# Fitting a nanobody to a Prevotellaceae antirestriction protein

The surface that this nanobody covered on its target, an antirestriction protein from Prevotellaceae, was a patchwork of loops, strands and helices. One loop presented leucine and phenylalanine between glycines, another offered tryptophan and asparagines, and the rest mixed aromatic rings with polar and acidic side chains.

Target sequence: MQNSISSELQSLAKKENNRRGKLTLQKMSVKDYWNNSEDNHPAVYVGTYAKYNDGSLFGVWVDLVKCGDYNTFMDVCHNLHADEVDPELMYQDYECFPSAWYSESGIDEDTFDKIIEYADMDDDDRDAFDEFSEAFGNDCVASFKERYMGQWDSEKDFAEHIIDECYNLDDMMGHLASYFDYDAYARDLFIDDFYFSNGYVFRR

Starting nanobody: QLQLVESGGGLVQAGGSMRLSCAASRNIGRFAMGWHRQAPGKQRELVAKILSDRIKYADSVKGRFTISRDNTKNTVYLQMNSLKVEDTAVYYCAAYDSYYIEFYWGQGTQVTVSS

Backbone model:
């Protein structure tokens, strides 16, 4: 025997689809924006405060990458809750983007754009970005891309790379090059110019 | 199709504890899950719901009941402590599949709290 609450929700969804015949076709296209966990895309579980507070479980995992832009994302979310006149969206869970960008009450356009830029990174760059954002309190992807200097085993390894790429110690110092203090150079480099954490190097 | 089977109900004295289980026939990792109850002569009401780490309880059970899930066992639990006579009801497990927009209910398990 079906629960009356479950029957009412299913009936409302069916009535909404039938009432909007062309929207029914658009809703079939709108499922193209729903998240499958295998995609590893940023996603949020989209409900409303009204339904949540009434005890409804109803909501959908919406895929931010598949939406592509903020206006499409907002249209998808509002169409999911078109049974409400003025739905107050409630993002009840999230996946595959930094928790600092998640808010249950809203995602603004600037944050949406950051999430899309984050999703466009490869896996290694996303890990580096997470470190950058934690270390500097800076969530600007363009700033990260300008300041990220790669992964290194140590500050000394990075300093040796700088020396090899930018200088010629043998030409500068001759036989004295073998006495060069790479540890001291690395220390100075990372005091003023660079930051090292968990293998990641960033320009200050 | 998802099947839900509740277990763990029975008779318990007021002040006692009881744990209900809801076994699902397949993976429930992305389902919104809930416990509802229906007392004699009353409408079915939400007791607790869980989506990932987000949990909501009815006011009447806050601090006494705990919902949890174990996705490796496809099982949802309701730990009921400090039981009261008004907790007497048939308890139903509910699952919502947001991808297919489908709701599933178990058959219910009776919980009877005696004074």
């Amino acid at each position: 025997m079906q629960n009356s609450i479950s029957s009412e929700l299913q009936s409302l969804a069916k009535k909404e689809n039938n009432r909007r015949g062309k929207l029914t076709l658009q809703k079939m296209s709108v499922k193209d924006y729903w998240n499958n966990s295998e995609d590893n895309h940023p996603a949020v579980y989209v409900g409303t405060y009204a339904k949540y507070n009434d005890g409804s479980l109803f909501g959908v995992w919406v895929d931010l990458v598949k939406c592509g832009d903020y206006n499409t994302f907002m249209d998808v979310c509002h169409n999911l809750h078109a049974d409400e006149v003025d739905p107050e969206l409630m993002y009840q869970d999230y996946e595959c983007f930094p928790s600092a960008w998640y808010s249950e009450s809203g995602i603004d356009e600037d944050t949406f754009d950051k999430i899309i830029e984050y999703a466009d990174m490869d896996d290694d760059d996303r890990d580096a970005f997470d470190e950058f954002s934690e270390a500097f309190g800076n969530d600007c992807v363009a700033s990260f891309k300008e300041r990220y200097m790669g992964q290194w085993d140590s500050e000394k390894d990075f300093a040796e790379h700088i020396i090899d790429e930018c200088y010629n110690l043998d030409d500068m110092m001759g036989h004295l090059a073998s006495y060069f203090d790479y540890d001291a150079y690395a220390r100075d480099l990372f005091i003023d110019d660079f930051y090292f954490s968990n293998g990641y190097v960033f320009r200050r | 199709q998802l099947q839900l089977v509740e277990s763990g109900g029975g008779l318990v004295q007021a002040g006692g504890s009881m744990r209900l289980s809801c076994a699902a026939s397949r993976n429930i990792g992305r389902f919104a899950m809930g416990w509802h109850r229906q007392a004699p002569g009353k409408q079915r009401e939400l007791v607790a719901k869980i989506l990932s780490d987000r949990i909501k309880y009815a006011d009447s059970v806050k601090g006494r009941f705990t919902i949890s899930r174990d996705n490796t066992k496809n099982t949802v639990y309701l730990q009921m402590n400090s039981l009261k006579v008004e907790d007497t009801a048939v308890y139903y497990c509910a699952a919502y599949d947001s991808y297919y927009i489908e709701f599933y209910w178990g058959q219910g398990t009776q919980v009877t709290v005696s004074s």

All structures and outcomes here are a model's predictions, plausible but untested by experiment. Residues are numbered sequentially along each chain, not by an antibody scheme, and the nanobody's binding loops are called CDR1, CDR2 and CDR3. Each mutant was made from the best design so far, the parent, and compared with it.

## CDR1 and its neighbors over the target's strands

With R30S in CDR1 and Y96A in CDR3, the nanobody ended up with far worse predicted binding. In the parent, R30 hydrogen-bonded to target N35, lay against S37 and W61, and formed a salt bridge with E95. Binder Y96 covered target L57, F58 and G59 and hydrogen-bonded to the G59 backbone. The mutant had no reliable placement on the target. Its small side chains probably could not reach these partners, though the cost could not be divided between them.

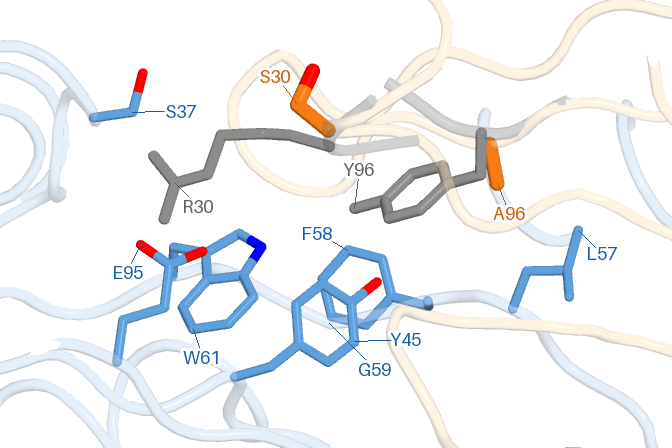
R30S and Y96A laid onto the parent's pose, with old side chains gray, new ones orange, and target residues including L57, F58, W61 and E95 blue. Here and below, any dashes link polar atoms that lie close in one sampled model; a bond that most other predictions lack is treated as absent in the text.

The L51Y mutant, altered in CDR2, was predicted to bind the target far worse. Leucine had rested against target Y45 and D93, whereas with tyrosine the model found no convincing complex. A longer, rigid ring may have been too much for that space.

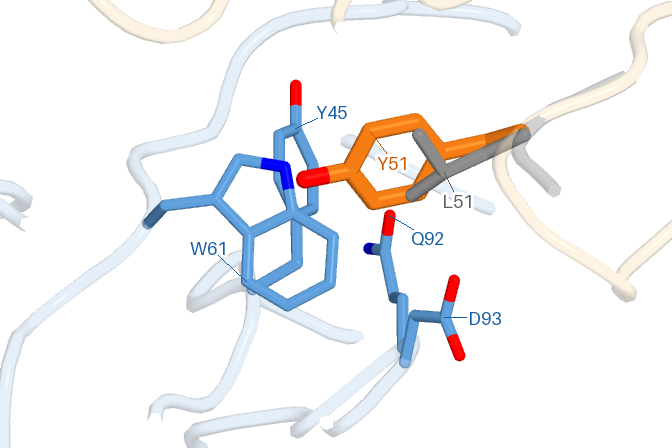
L51Y overlaid on the parent's pose, beside target Y45, W61, Q92 and D93.

R30W was expected to weaken the complex greatly. Tryptophan is large, but it has no positive charge to offer target E95 and lacks arginine's flexible reach toward target N35. The binding geometry became uncertain, suggesting that bulk alone could not stand in for arginine.

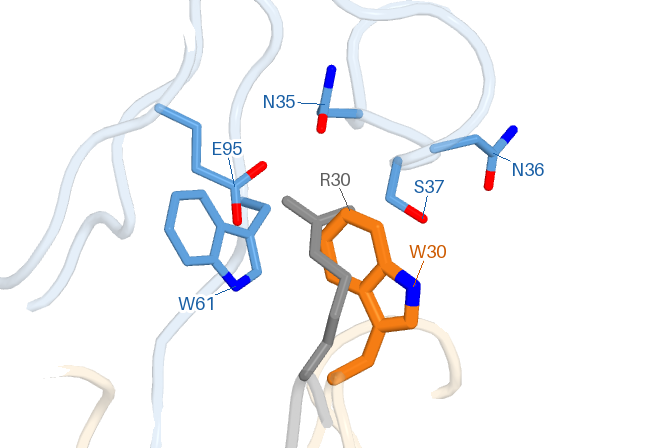
R30W on the parent's pose, with target N35, N36, S37, W61 and E95.

As for R30I with L51M, the binder came out far worse in the prediction and could not be placed with confidence. Isoleucine could supply neither the hydrogen bonds to target N35 nor the salt bridge to E95. That loss may have been enough, so the mutant said little about how methionine suited target Y45 and D93.

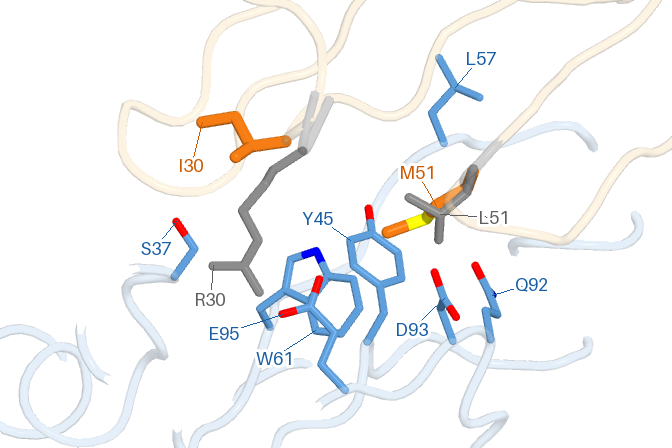
R30I and L51M on the parent's pose, near target S37, Y45, W61, D93 and E95.

For the mutant pairing R30Y with F103Y in CDR3, the computed verdict was worse binding. No dependable pose emerged. Tyrosine at binder position 30 could in principle donate a hydrogen bond, but could not replace the charge facing target E95. Binder F103 had only grazed target L57, making the lost arginine the likelier cause, although neither substitution was tested alone.

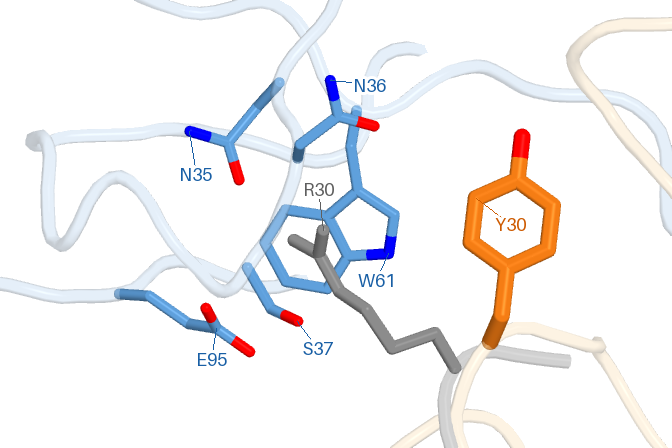
R30Y superimposed on the parent's pose, among target N35, N36, S37, W61 and E95.

## Around the target's L57 and F58 loop

A32V in CDR1 and Y96H in CDR3 were together expected to strengthen the complex greatly. Alanine had touched target L57, and valine kept that contact while also reaching target Y45. Histidine still lay against target L57 and F58 and kept the hydrogen bond to the G59 backbone, though it no longer packed against that glycine. Elsewhere, binder H36 gained contact with target L57 and binder F103 with target F58, while binder S52 lost its hydrogen bond to target D93.

Valine plausibly filled a small hydrophobic gap, and histidine may have done tyrosine's job in less space. Because they arrived together, neither could take the credit alone. Both were carried forward in the new parent.

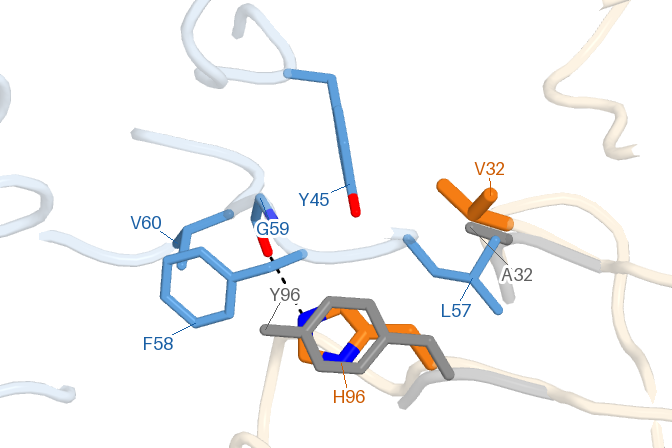
A32V and Y96H with target Y45, L57, F58, G59 and V60.

Given R30E and the CDR2 substitution I55F, the binder ended up with far lower predicted affinity and no well-defined pose. Glutamate put a negative charge where arginine had paired with target E95, probably turning attraction into repulsion. Binder I55 had only brushed target Y52, and the effect of phenylalanine there could not be separated out.

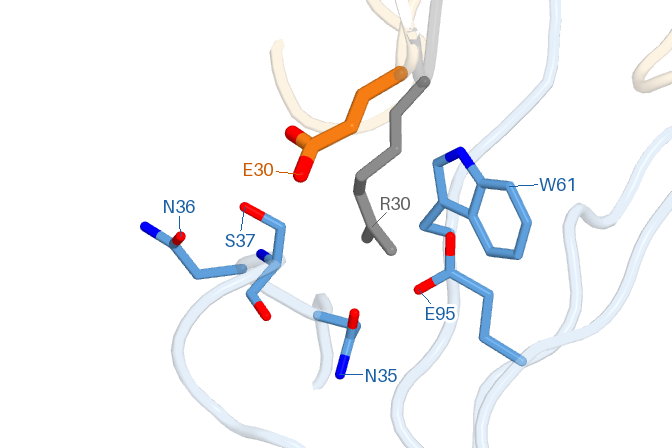
R30E placed on the parent's pose, with target N35, N36, S37, W61 and E95.

The A94W mutant, changed at the base of CDR3, bound the target far worse in the model. Alanine had been just within reach of target L57, but tryptophan yielded no trustworthy complex. A light contact need not mean spare room: the large ring may have crowded the target loop or the nanobody's own side chains.

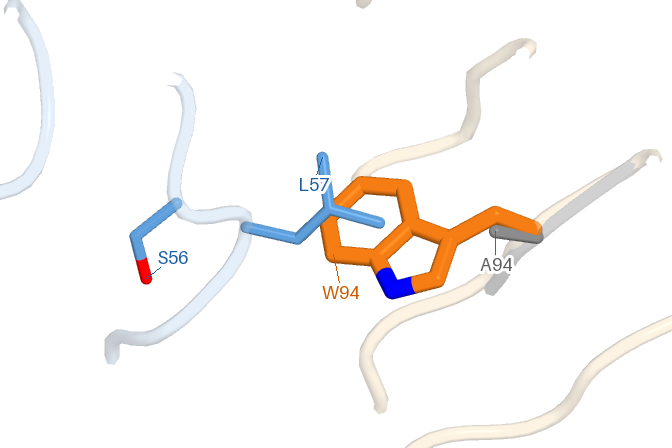
A94W laid onto the parent's pose, next to target S56 and L57.

I55L together with Y99I in CDR3 was expected to weaken the complex severely. Binder position 55 went from a glancing touch on target Y52 to no consistent contact. In the parent, Y99 lay against target K31 and N36, whereas isoleucine met target F58 in a shifted pose. Binder K56 gained a hydrogen bond to the backbone of target Y52, but binder V32, H36 and L46 lost their respective contacts with target Y45, L57 and G55. The shift apparently cost more than it returned, whichever substitution drove it.

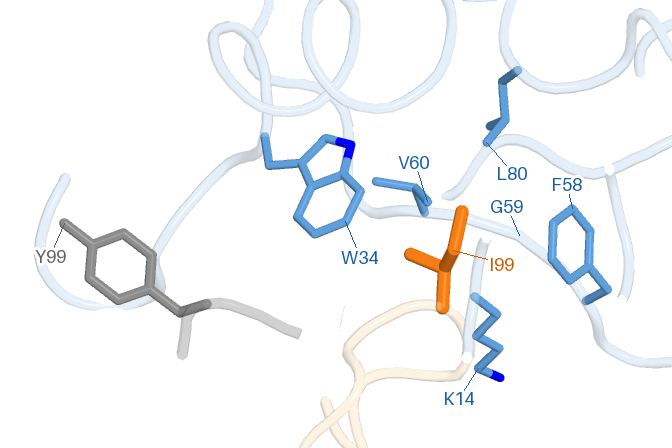
Y99I with the parent laid onto the mutant's pose, showing target residues including W34, F58, G59 and V60.

As for F103L, the binder ended up binding better in the prediction. Phenylalanine had pressed against target L57 and F58, while leucine only skimmed L57. Elsewhere, binder R30 regained close packing with its salt-bridge partner, target E95. The local contacts did not explain the gain, though a smaller side chain may have let the rest of the interface settle. F103L joined A32V and Y96H in the parent.

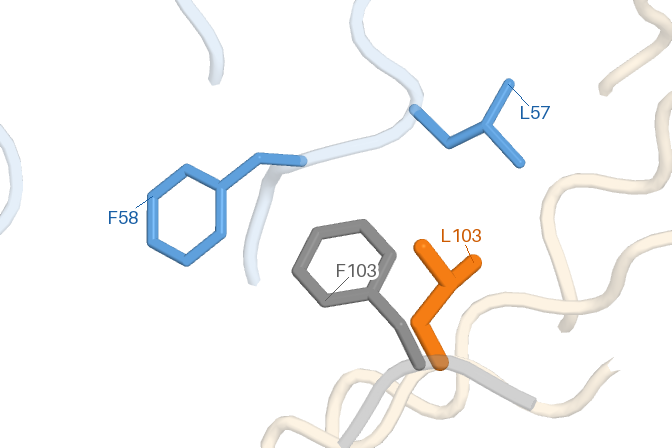
F103L beside target L57 and F58.

The mutant carrying H96F and I101E, both in CDR3, was predicted to bind worse. Phenylalanine preserved the packing against target L57 and F58 but, having no polar group on its ring, lost the hydrogen bond to the G59 backbone. Binder I101 had nestled against target W34 and F58, whereas glutamate made only faint contact with target V30 and W34. The missing hydrogen bond, the loss of hydrophobic cover, or both could have been responsible.

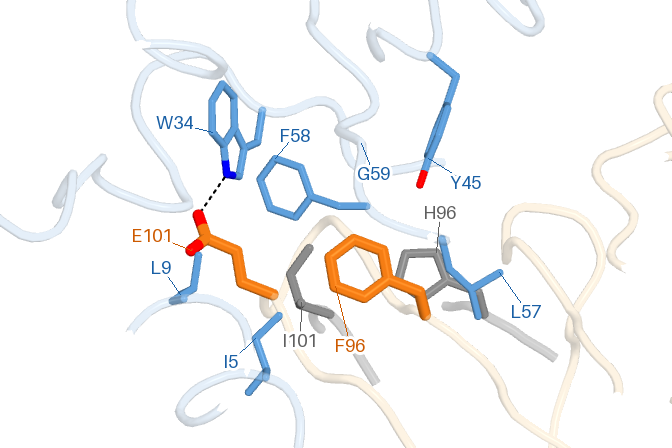
H96F and I101E among target residues including W34, Y45, L57, F58 and G59.

## CDR2, CDR3 and the polar flanks of the site

L51E was expected to leave the complex far weaker. In this parent, leucine sat against target Y45, Q92 and D93, and with glutamate the model settled on no clear arrangement. A carboxylate beside target D93 would probably be repelled, and it is costly to shield from water. Taken with L51Y, this suggested a site suited to a nonpolar side chain of moderate size.

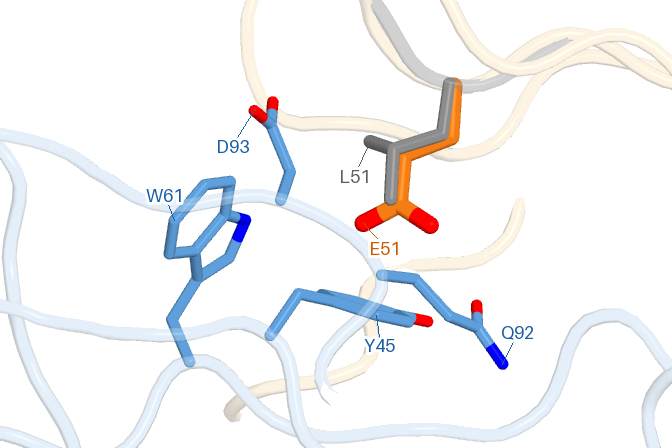
L51E overlaid on the parent's pose, with target Y45, W61, Q92 and D93.

With Y99E, predicted binding ended up about as good as before, and the parent was kept. By this stage, binder Y99 only skirted target K31, W34, N35 and N36, and glutamate was similarly loose against W34 and N36. The position seemed peripheral enough to accept a charge. That did not make every replacement safe, since isoleucine here, alongside I55L, had accompanied a shifted pose.

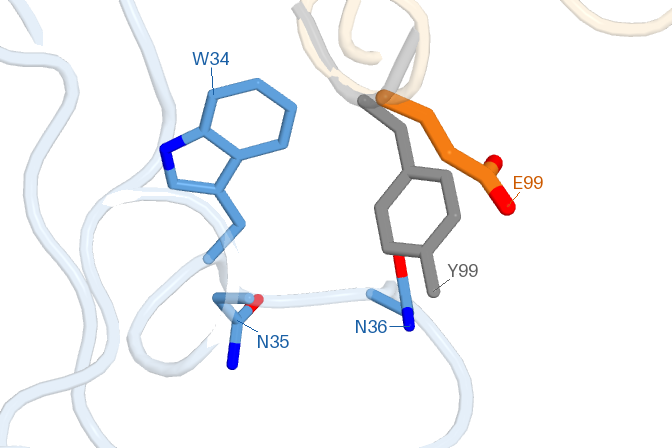
Y99E near target W34, N35 and N36.

For the H96T mutant, the prediction was far worse binding. Histidine had covered target L57 and F58 and bonded to the G59 backbone, but threonine held no lasting contact and the nanobody moved. Binder K56 picked up contacts with target Y52 and G55, and binder Y100 with target F58. Meanwhile, binder L46 left target G55 and binder K49 let go of target Y52. Threonine can form hydrogen bonds but was probably too short to do so here. Of the residues tried at this position, only tyrosine and histidine were seen to provide both the packing and the backbone bond.

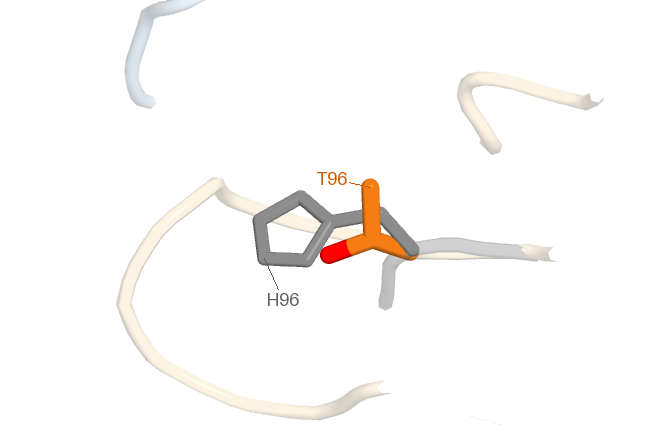
H96T with the parent laid onto the mutant's pose and no target residue near enough to draw.

R54I, in CDR2, was expected to weaken the complex sharply. Arginine had stretched along target Y52, M90 and Q92, hydrogen-bonded to the Q92 backbone and to Y102, and formed a salt bridge with E104. Isoleucine offered a hydrophobic surface without the polar tip, which likely explained why the mutant had no secure placement.

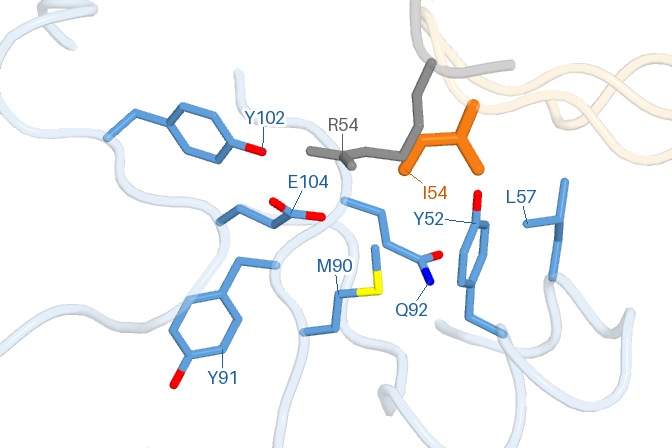
R54I with target residues including Y52, M90, Q92, Y102 and E104.

As for R54T, the binder again ended up far worse in the model, with its pose unresolved. A short, neutral side chain could hardly span the distance to target Y102 and E104. Since both a hydrophobic and a polar replacement fared badly, arginine's length and charge appeared to be what mattered.

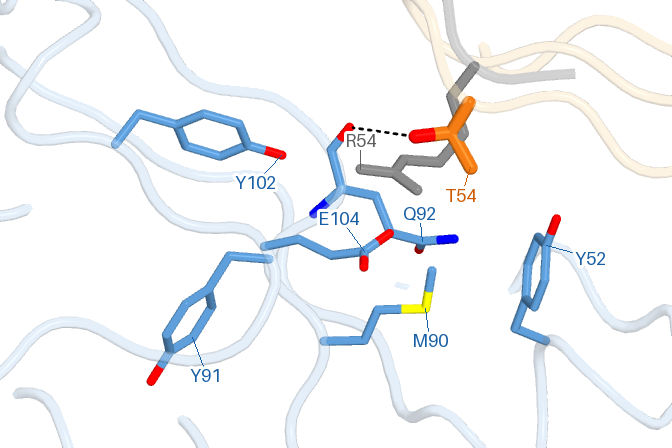
R54T with target Y52, M90, Y91, Q92, Y102 and E104.

The S52N mutant, also in CDR2, was predicted to bind about the same as the parent and was not carried forward. Serine had made only marginal contact with target D93, and asparagine formed a hydrogen bond to it. However, binder R30 lost its close packing against target E95. The changes may have offset each other, or the new bond may have been worth little more than the bonds to water it replaced.

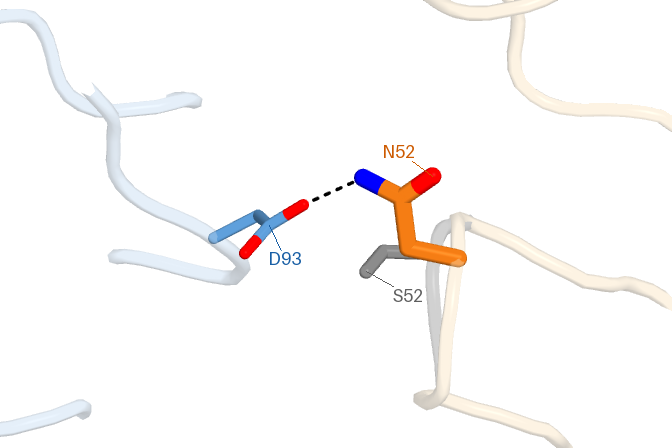
S52N beside target D93.

R30Q in CDR1 combined with Y99W was expected to weaken the complex greatly, and no credible binding mode was found. Glutamine can donate hydrogen bonds, as arginine had to target N35, but it is shorter and cannot form a salt bridge with target E95. Binder Y99 had been only loosely associated with the target's W34 loop. Tryptophan's share of the result was unknown, but the outcome agreed with every other mutant that lacked R30.

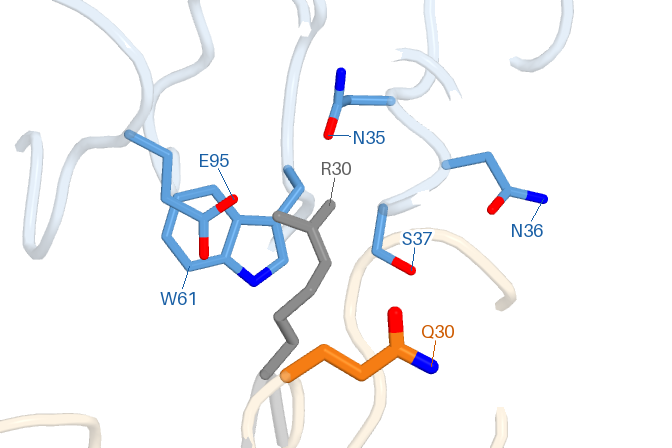
R30Q set on the parent's pose, with target N35, N36, S37, W61 and E95.

## The interface as a whole

The best design overall carried A32V, Y96H and F103L. It was predicted to bind far better than the starting nanobody, and its interface was modelled with confidence.

Final nanobody: QLQLVESGGGLVQAGGSMRLSCAASRNIGRFVMGWHRQAPGKQRELVAKILSDRIKYADSVKGRFTISRDNTKNTVYLQMNSLKVEDTAVYYCAAHDSYYIELYWGQGTQVTVSS

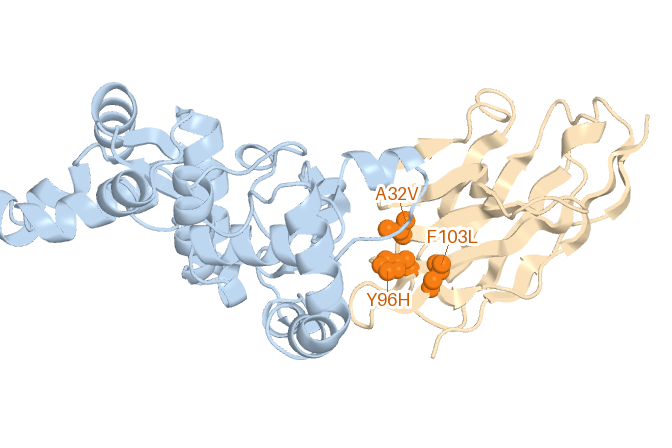
The whole final complex, with the target pale blue, the nanobody pale orange, and the side chains from A32V, Y96H and F103L as orange spheres.

The predictions favored a binder that covered the target's L57 and F58 loop and held the acidic residues beyond it with long, positively charged side chains. Binder R30 paired with target E95, and binder R54 with target E104. Every mutant that replaced either arginine had weaker predicted binding.

Around the hydrophobic loop, they favored fit over bulk. The preferred combination was valine at binder position 32, touching target Y45 and L57, with histidine at 96, a ring able to hydrogen-bond to the backbone of target G59. Leucine suited binder positions 51 and 103. Isoleucine at 101 covered target W34 and F58, although its contribution was never isolated. Binder K49 and K56 lined target Y52 but were not varied, while binder positions 52 and 99 accepted asparagine and glutamate, respectively, without gain.

The predictions argued against giving up either arginine, placing tyrosine or an acid at binder position 51, putting a large ring at 94, or shortening the side chain at 96. They also gave no reward for new contacts that came with a shifted pose and the loss of established ones around the target's loop.